Researcher: The target is the bacterial osmotically inducible protein OsmC. What site does the minibinder occupy?

Modeller: A broad hydrophobic surface of helices and loops, bordered by a strand edge and charged side chains. The structures and binding effects discussed here are all predictions, not measurements.

Researcher: The target sequence is: MSKRHKVEFPGSNGARLAGILEMPEGREPRAYALFAHCFTCGKDVLSASRVARRLADLGIAVLRFDFTGLGESQGSFADTNFSSNVEDLLCAAGFLRKVHRPVDLLIGHSLGGAAVLAAAGDIPEARAIVTIAAPASPDHVVKQFACTLDTIRHQGQAEVELAGRPFVIKKQFLDDLDKHKADYIGDLGRPLLIYHSPVDRTVSIDEAAEIYNRARHPKSFISLDRADHLLTRRADADYLANTLAAWAEPYLSGKRG

The starting binder is: HTIRIDPNDPEQVVSFGMFAFFLADSAGVTLGELLGEEEAEVLDESLEQARKIANRDAEEADN

Here is the predicted structure of the unmutated complex.
Amino acid sequence: MSKRHKVEFPGSNGARLAGILEMPEGREPRAYALFAHCFTCGKDVLSASRVARRLADLGIAVLRFDFTGLGESQGSFADTNFSSNVEDLLCAAGFLRKVHRPVDLLIGHSLGGAAVLAAAGDIPEARAIVTIAAPASPDHVVKQFACTLDTIRHQGQAEVELAGRPFVIKKQFLDDLDKHKADYIGDLGRPLLIYHSPVDRTVSIDEAAEIYNRARHPKSFISLDRADHLLTRRADADYLANTLAAWAEPYLSGKRG
Amino acid sequence: HTIRIDPNDPEQVVSFGMFAFFLADSAGVTLGELLGEEEAEVLDESLEQARKIANRDAEEADN
Repeated sequence: MSKRHKVEFPGSNGARLAGILEMPEGREPRAYALFAHCFTCGKDVLSASRVARRLADLGIAVLRFDFTGLGESQGSFADTNFSSNVEDLLCAAGFLRKVHRPVDLLIGHSLGGAAVLAAAGDIPEARAIVTIAAPASPDHVVKQFACTLDTIRHQGQAEVELAGRPFVIKKQFLDDLDKHKADYIGDLGRPLLIYHSPVDRTVSIDEAAEIYNRARHPKSFISLDRADHLLTRRADADYLANTLAAWAEPYLSGKRG
Repeated sequence: HTIRIDPNDPEQVVSFGMFAFFLADSAGVTLGELLGEEEAEVLDESLEQARKIANRDAEEADN
């Protein structure tokens, strides 16, 4: 079975990050995984908990944590962006390296999937990478807001309303959207498993196709046929964890390079 | 156009959050610099509420 250990470690700006290490009970883990959930979710979301517990039952310890400014972690959410969350992920990998064992599996869900792809080059000890419902790059999430971007470009700003409050986004923040970026997906140098649902309304399955096309072999895709973006149904989380563990086995039993 | 995000729809809140995180990063700024400090706090609260709704929905789906 599994046992949960509350842990804390320093994040990117010295903020104390709160995490949960899900451990196999009564035995040494055969591998360690780092789970990067979407920034809305944190360590206490049921889908993350369900996947972590199932993997721990299969002998894989799983670290999940709250990013800076979220949940039980210190810091201010206003002081964060995608890059600072990638740095938090590197700090979590550092915690495993120093206190337990170098991470074997990077697992990222949604924007956390984009984060593990971006971070993989800086976590060379990771032996395999898994994305779940991930955009191919963080910049692809803006496609859902194409009309908003057009308004910003033509009117100098646009407004998005959330919780009765207007959020004004100014044109100056769009200046670098199309800048060249290195293709880190093609340079992963590690096995990749991609999960995606054809009915995901938040991130199109076309993003999984793009990740697959950019990645080099070995690479695999598993459909989550009827799952929603947040993996609401337990059966989808269980299926994901069981197939993930089976897929990873040959890569976890090999020697570190 | 004003796009309205339903605060009770976790996927809409998550989508806007992802958009904001990426824009801030692309511009080399924080969420507070992009949105305003109070607005970043409202987004934070909305994302927390989205998590609670998602967990409630996950518990109900097991029934």

What does the binder substitution F21->M do?

Modeller: F21, in helix 1, rests against target F39, F77, T80, N81 and L111. With methionine, the modelled interface improves. M21 trades target T80 for F82 and keeps the others, so a flexible chain may suit this pocket better than a rigid ring. This variant becomes the parent sequence, the basis for comparison until another beats it.

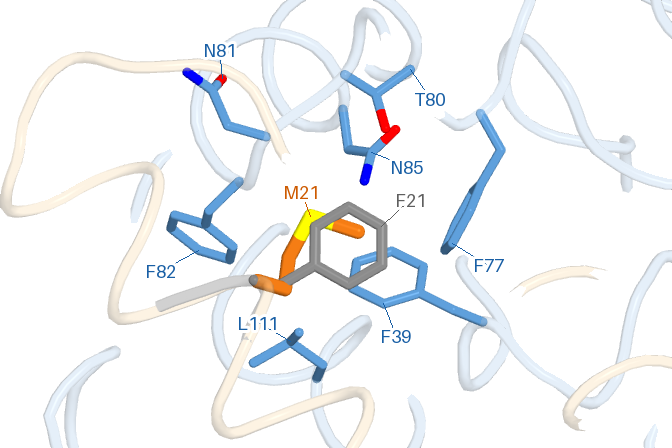
F21->M, with the old side chain gray, the new one orange, and target residues including F39, F77 and F82 blue. Here and below, any dashes link polar atoms that lie close in one sampled model; the discussion ignores those that don't recur across predictions.

Researcher: And F22->A next door?

Modeller: F22 touches target P138, D139, V141 and L177. The modelled interface improves, and A22 joins the parent sequence. Alanine keeps P138 and V141, while binder T2 and I3 gain contacts with target E159 and T148. Perhaps the ring crowds this spot, and removing it lets the binder settle.

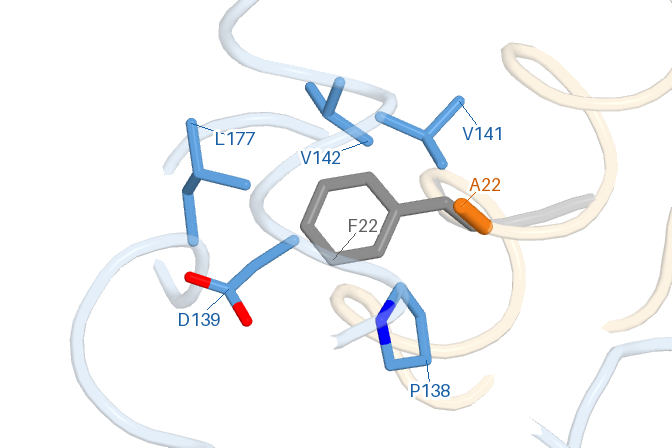
F22->A beside target P138, D139, V141 and L177.

Researcher: What about I3->K/L31->P?

Modeller: I3, in the binder's strand, touches target T148 and V160 and pairs its backbone with E159 and E161. L31, in helix 2, touches target F77 and A78, with backbone hydrogen bonds to A78 and T80. The modelled interface deteriorates sharply, and the pair is dropped. The binder cannot be placed reliably. Proline lacks an amide hydrogen and could break the backbone bonding, but its effect is not isolated.

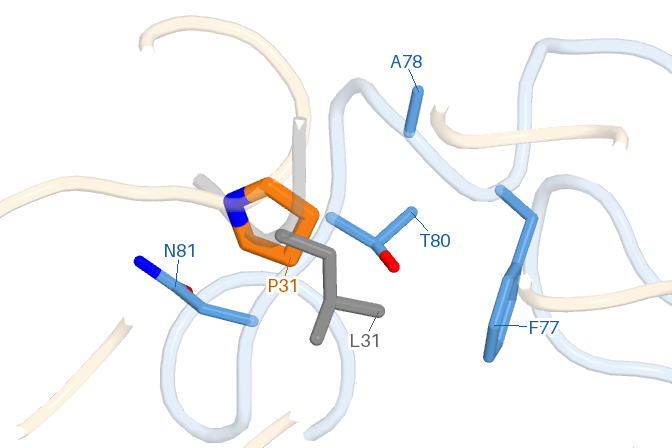
L31->P, overlaid on the parent's pose, near target F77, A78 and T80.

Researcher: How does M18->V/E33->N fare?

Modeller: M18 in helix 1 meets target L111, and E33 in helix 2 grazes target F173. Here the modelled interface deteriorates, so neither is kept. V18 touches target L111 and V141, and N33 still grazes F173, but binder A22 and S26 lose contacts. Branched valine may disturb helix 1, though either substitution could be responsible.

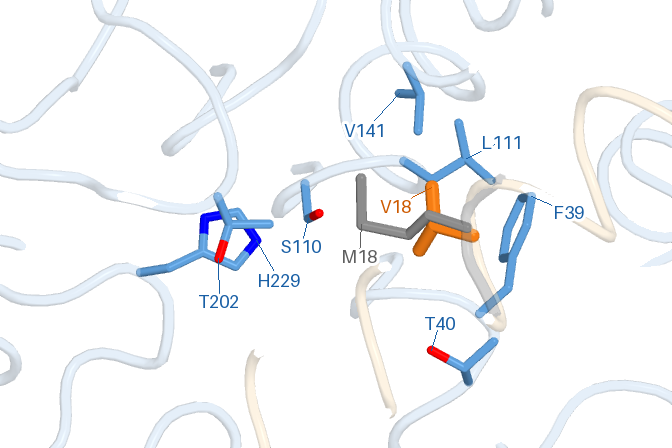
M18->V among target F39, L111 and V141.

Researcher: What happens with L23->F?

Modeller: L23, in helix 1, lies against target V142 and L174. The modelled interface is essentially unchanged, and leucine stays. The ring additionally reaches target L149, I169, F173 and L177, so there seems to be room, but the added contacts bring no clear benefit.

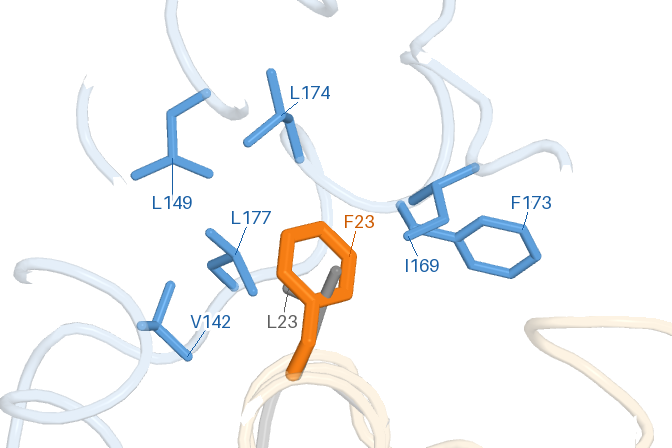
L23->F with target V142, I169, F173 and L174.

Researcher: And G17->L/D62->W?

Modeller: G17 in helix 1 hardly reaches target T40, while D62 in helix 3 forms salt bridges with target R50 and R234. The modelled interface deteriorates, and the parent sequence stands. L17 meets target T40 and F77, and W62 lies against both arginines. Losing the charge pairing is a plausible cost, as is crowding by the leucine.

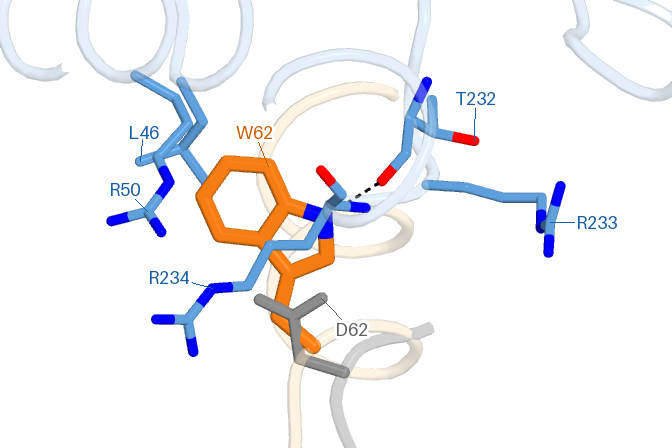
D62->W beside target R50 and R234.

Researcher: What does A24->P/L31->M give?

Modeller: A24 in helix 1 brushes target N81, and L31 holds the target loop at F77, A78 and T80. There is a large deterioration in the modelled interface, and neither is retained. No dependable arrangement emerges to show new contacts. Proline probably disrupts helix 1, although methionine may contribute too.

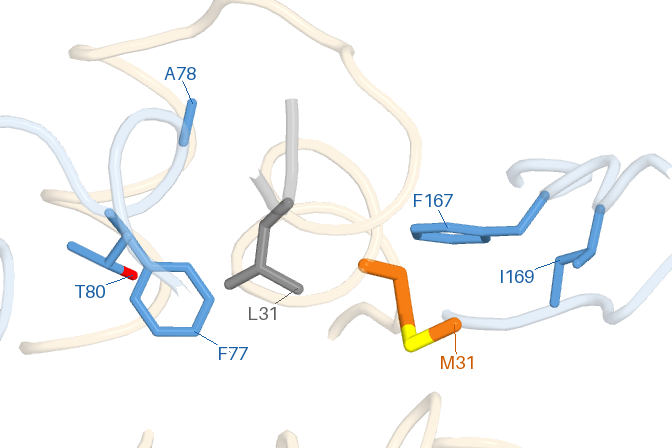
L31->M, overlaid on the parent's pose, near target F77, A78 and F167.

Researcher: How about V14->S/N55->W?

Modeller: V14 in helix 1 skims target T40. N55 in helix 3 touches target V45 and L46 and hydrogen-bonds to the target backbone at D44 and L46. The modelled interface deteriorates, so both are set aside. S14 bonds to T40, and W55 keeps the packing without the backbone bonds, while binder E11 and M18 lose contacts. The missing asparagine bonds may matter, but the effects cannot be separated.

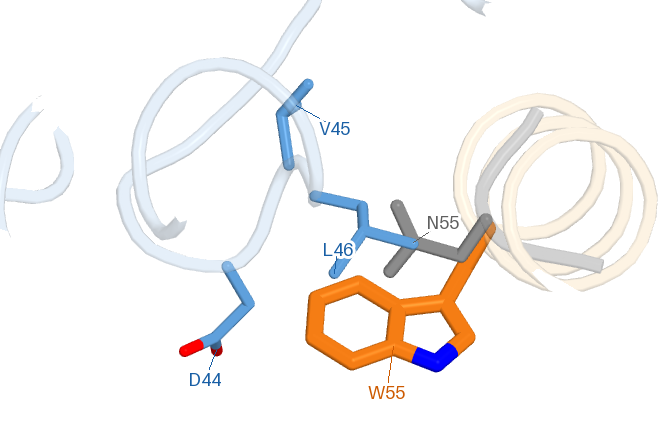
N55->W against target D44, V45 and L46.

Researcher: And A61->I?

Modeller: A61, near the end of helix 3, has only glancing contact with target T232. The modelled interface holds level, so alanine remains. I61 reaches target R233, possibly offset by contacts lost at binder S26 and A58.

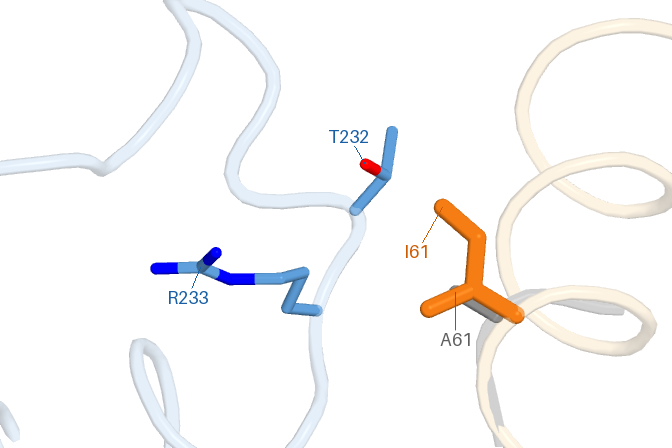
A61->I near target T232 and R233.

Researcher: What about I5->V in the strand?

Modeller: I5 sits on target V160 and L162 and pairs its backbone with E161. Little changes in the modelled interface, and isoleucine stays. Valine gives up V160 but preserves L162 and the backbone bond, which appear sufficient.

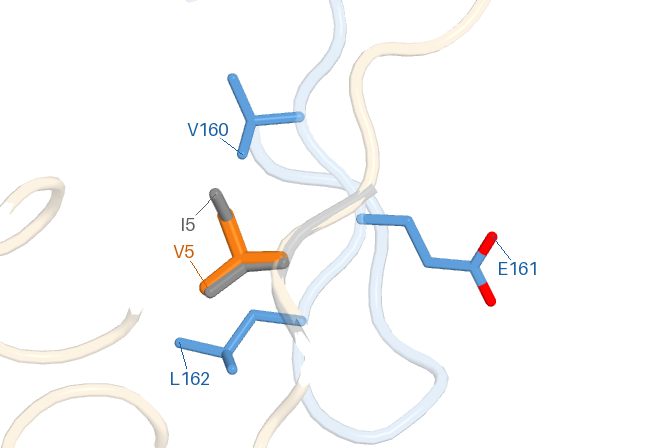
I5->V alongside target V160, E161 and L162.

Researcher: And I3->T?

Modeller: I3 contacts target T148 and V160 while pairing with the target strand. The modelled interface is about the same, and the variant is not adopted. Threonine hydrogen-bonds to T148 and keeps the backbone bonds to target E159 and E161, suggesting that pairing matters more here than a hydrophobic side chain.

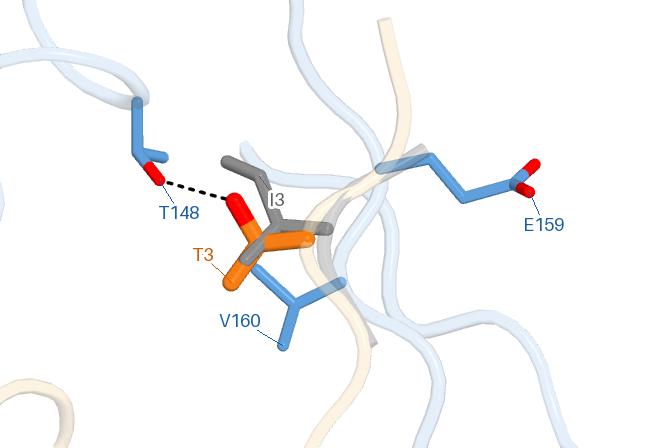
I3->T with target T148, E159 and V160.

Researcher: What does L23->K do?

Modeller: L23 nestles against target V142 and L174. With lysine the modelled interface deteriorates, so leucine is retained. K23 keeps L174 but loses V142. Since phenylalanine is tolerated, the likely problem is placing a charge in a hydrophobic patch.

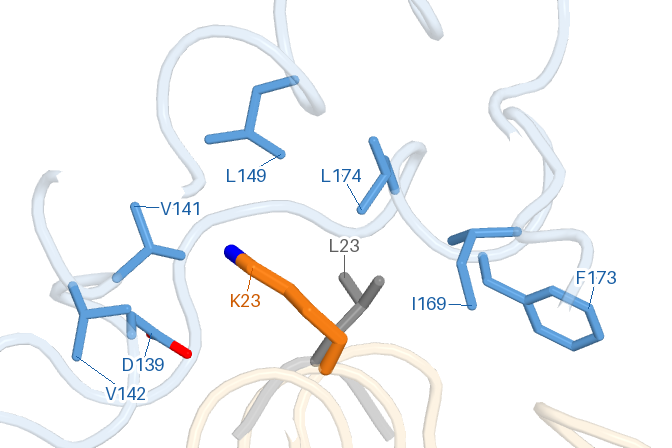
L23->K among target V142, I169 and L174.

Researcher: How does E39->Q compare?

Modeller: E39, in helix 3, touches target F167 and forms a salt bridge with target R165. The modelled interface comes out comparable, and glutamate stays. Q39 keeps F167 and bonds to the backbone of target P166, which may compensate for the lost bridge.

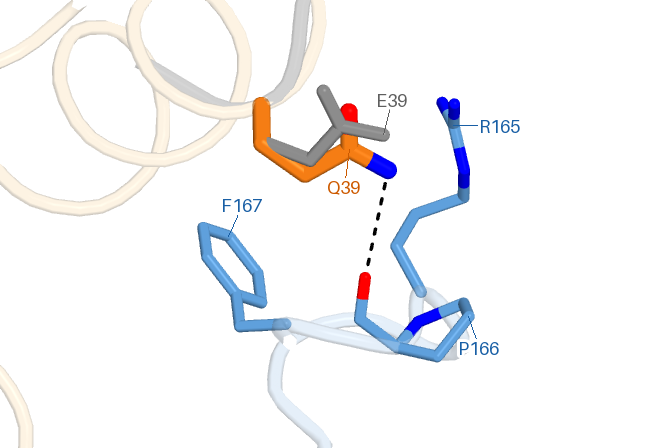
E39->Q beside target R165, P166 and F167.

Researcher: And D44->F?

Modeller: Binder D44, in helix 3, leans on target F77. The modelled interface shows no clear shift, and the parent sequence stands. F44 adds target L70, but small losses elsewhere may cancel any gain.

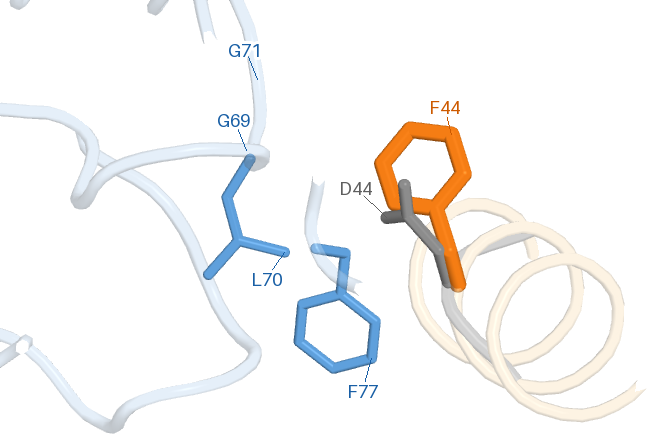
D44->F near target L70 and F77.

Researcher: What happens with F19->M?

Modeller: F19, in helix 1, contacts target V142, F145 and I169. The modelled interface stays roughly even, so F19 remains. Methionine retains V142 and F145, suggesting that the ring is dispensable.

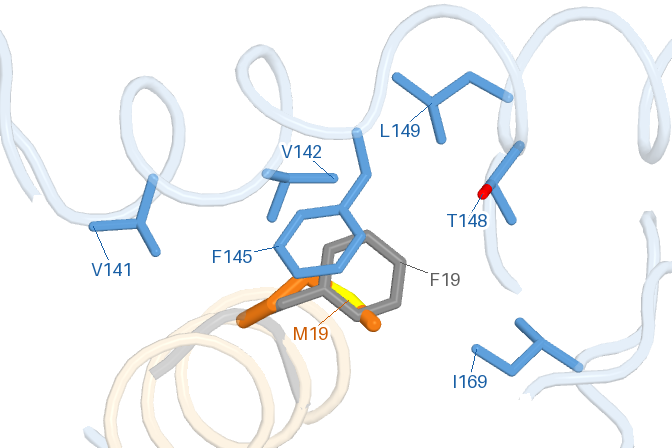
F19->M with target V142, F145 and I169.

Researcher: And F19->I?

Modeller: This replaces the same ring against target V142, F145 and I169. Again the modelled interface is much the same, and nothing is carried forward. I19 touches target V141, V142 and F145, so several hydrophobic shapes apparently serve.

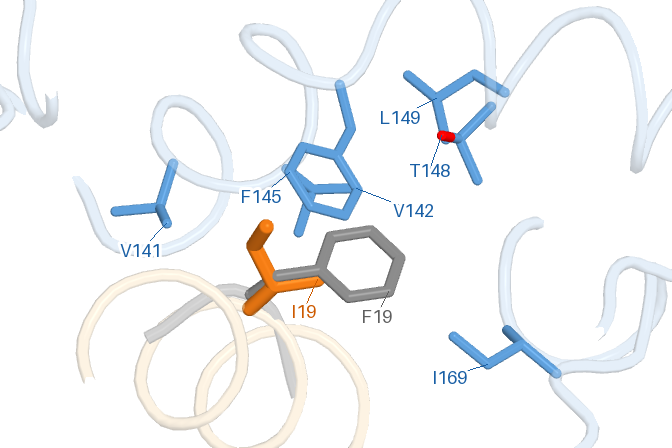
F19->I with target V141, V142 and F145.

Researcher: What about S26->L/D44->R?

Modeller: S26, in helix 1, touches target L177 and bonds to the backbone of target D176, while binder D44 rests on target F77. The modelled interface improves, and both enter the parent sequence. L26 spreads across target P138, D139, V142, L177 and H180, and its backbone bonds to H180. R44 still touches F77. The leucine's wider packing is a plausible explanation, but neither substitution appears alone, so the gain belongs to the pair.

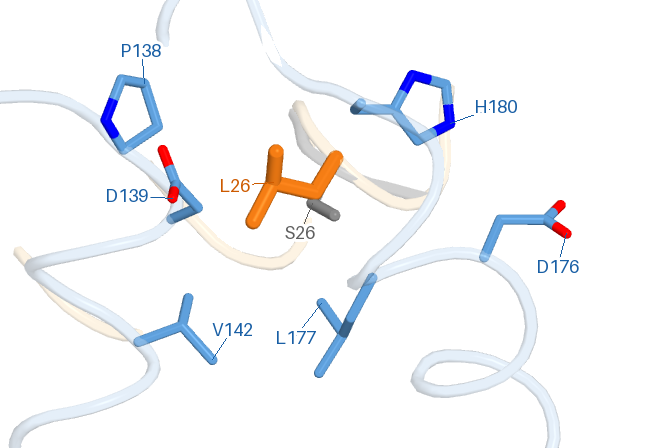
S26->L among target P138, V142, L177 and H180.

Researcher: Which design is best overall?

Modeller: The one carrying F21->M/F22->A/S26->L/D44->R. Its modelled interface is greatly improved over the start and is predicted with confidence.

Its sequence is: HTIRIDPNDPEQVVSFGMFAMALADLAGVTLGELLGEEEAEVLRESLEQARKIANRDAEEADN

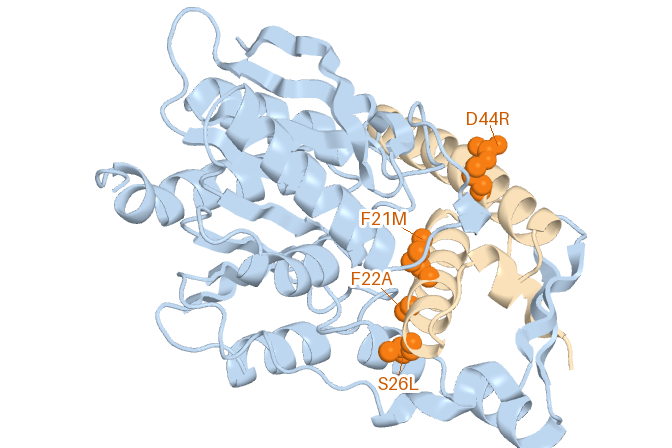
The final complex, with the target pale blue, the binder pale orange, and side chains that differ from the start as orange spheres.

Researcher: So what does this target want from a binder?

Modeller: The predictions favor a hydrophobic face on helix 1 with well-matched sizes: flexible methionine at 21, small alanine at 22, and sizeable nonpolar residues at 19 and 23. Leucine at 26 is favored in combination with arginine at 44.

Around that face, the best model keeps backbone pairing from binder positions 3 and 5 to the target strand, and from 31 and 32 to the target loop around A78. Binder N55 supplies hydrogen bonds and D62 an acid for target R50 and R234, though the evidence for their importance comes from paired substitutions.

The predictions argue against lysine at 23 and a bulky ring at 22, and less certainly against proline at 24 or 31 and tryptophan at 55 or 62. Extra hydrophobic bulk at 23, 44 or 61 adds contacts without a predicted gain in binding.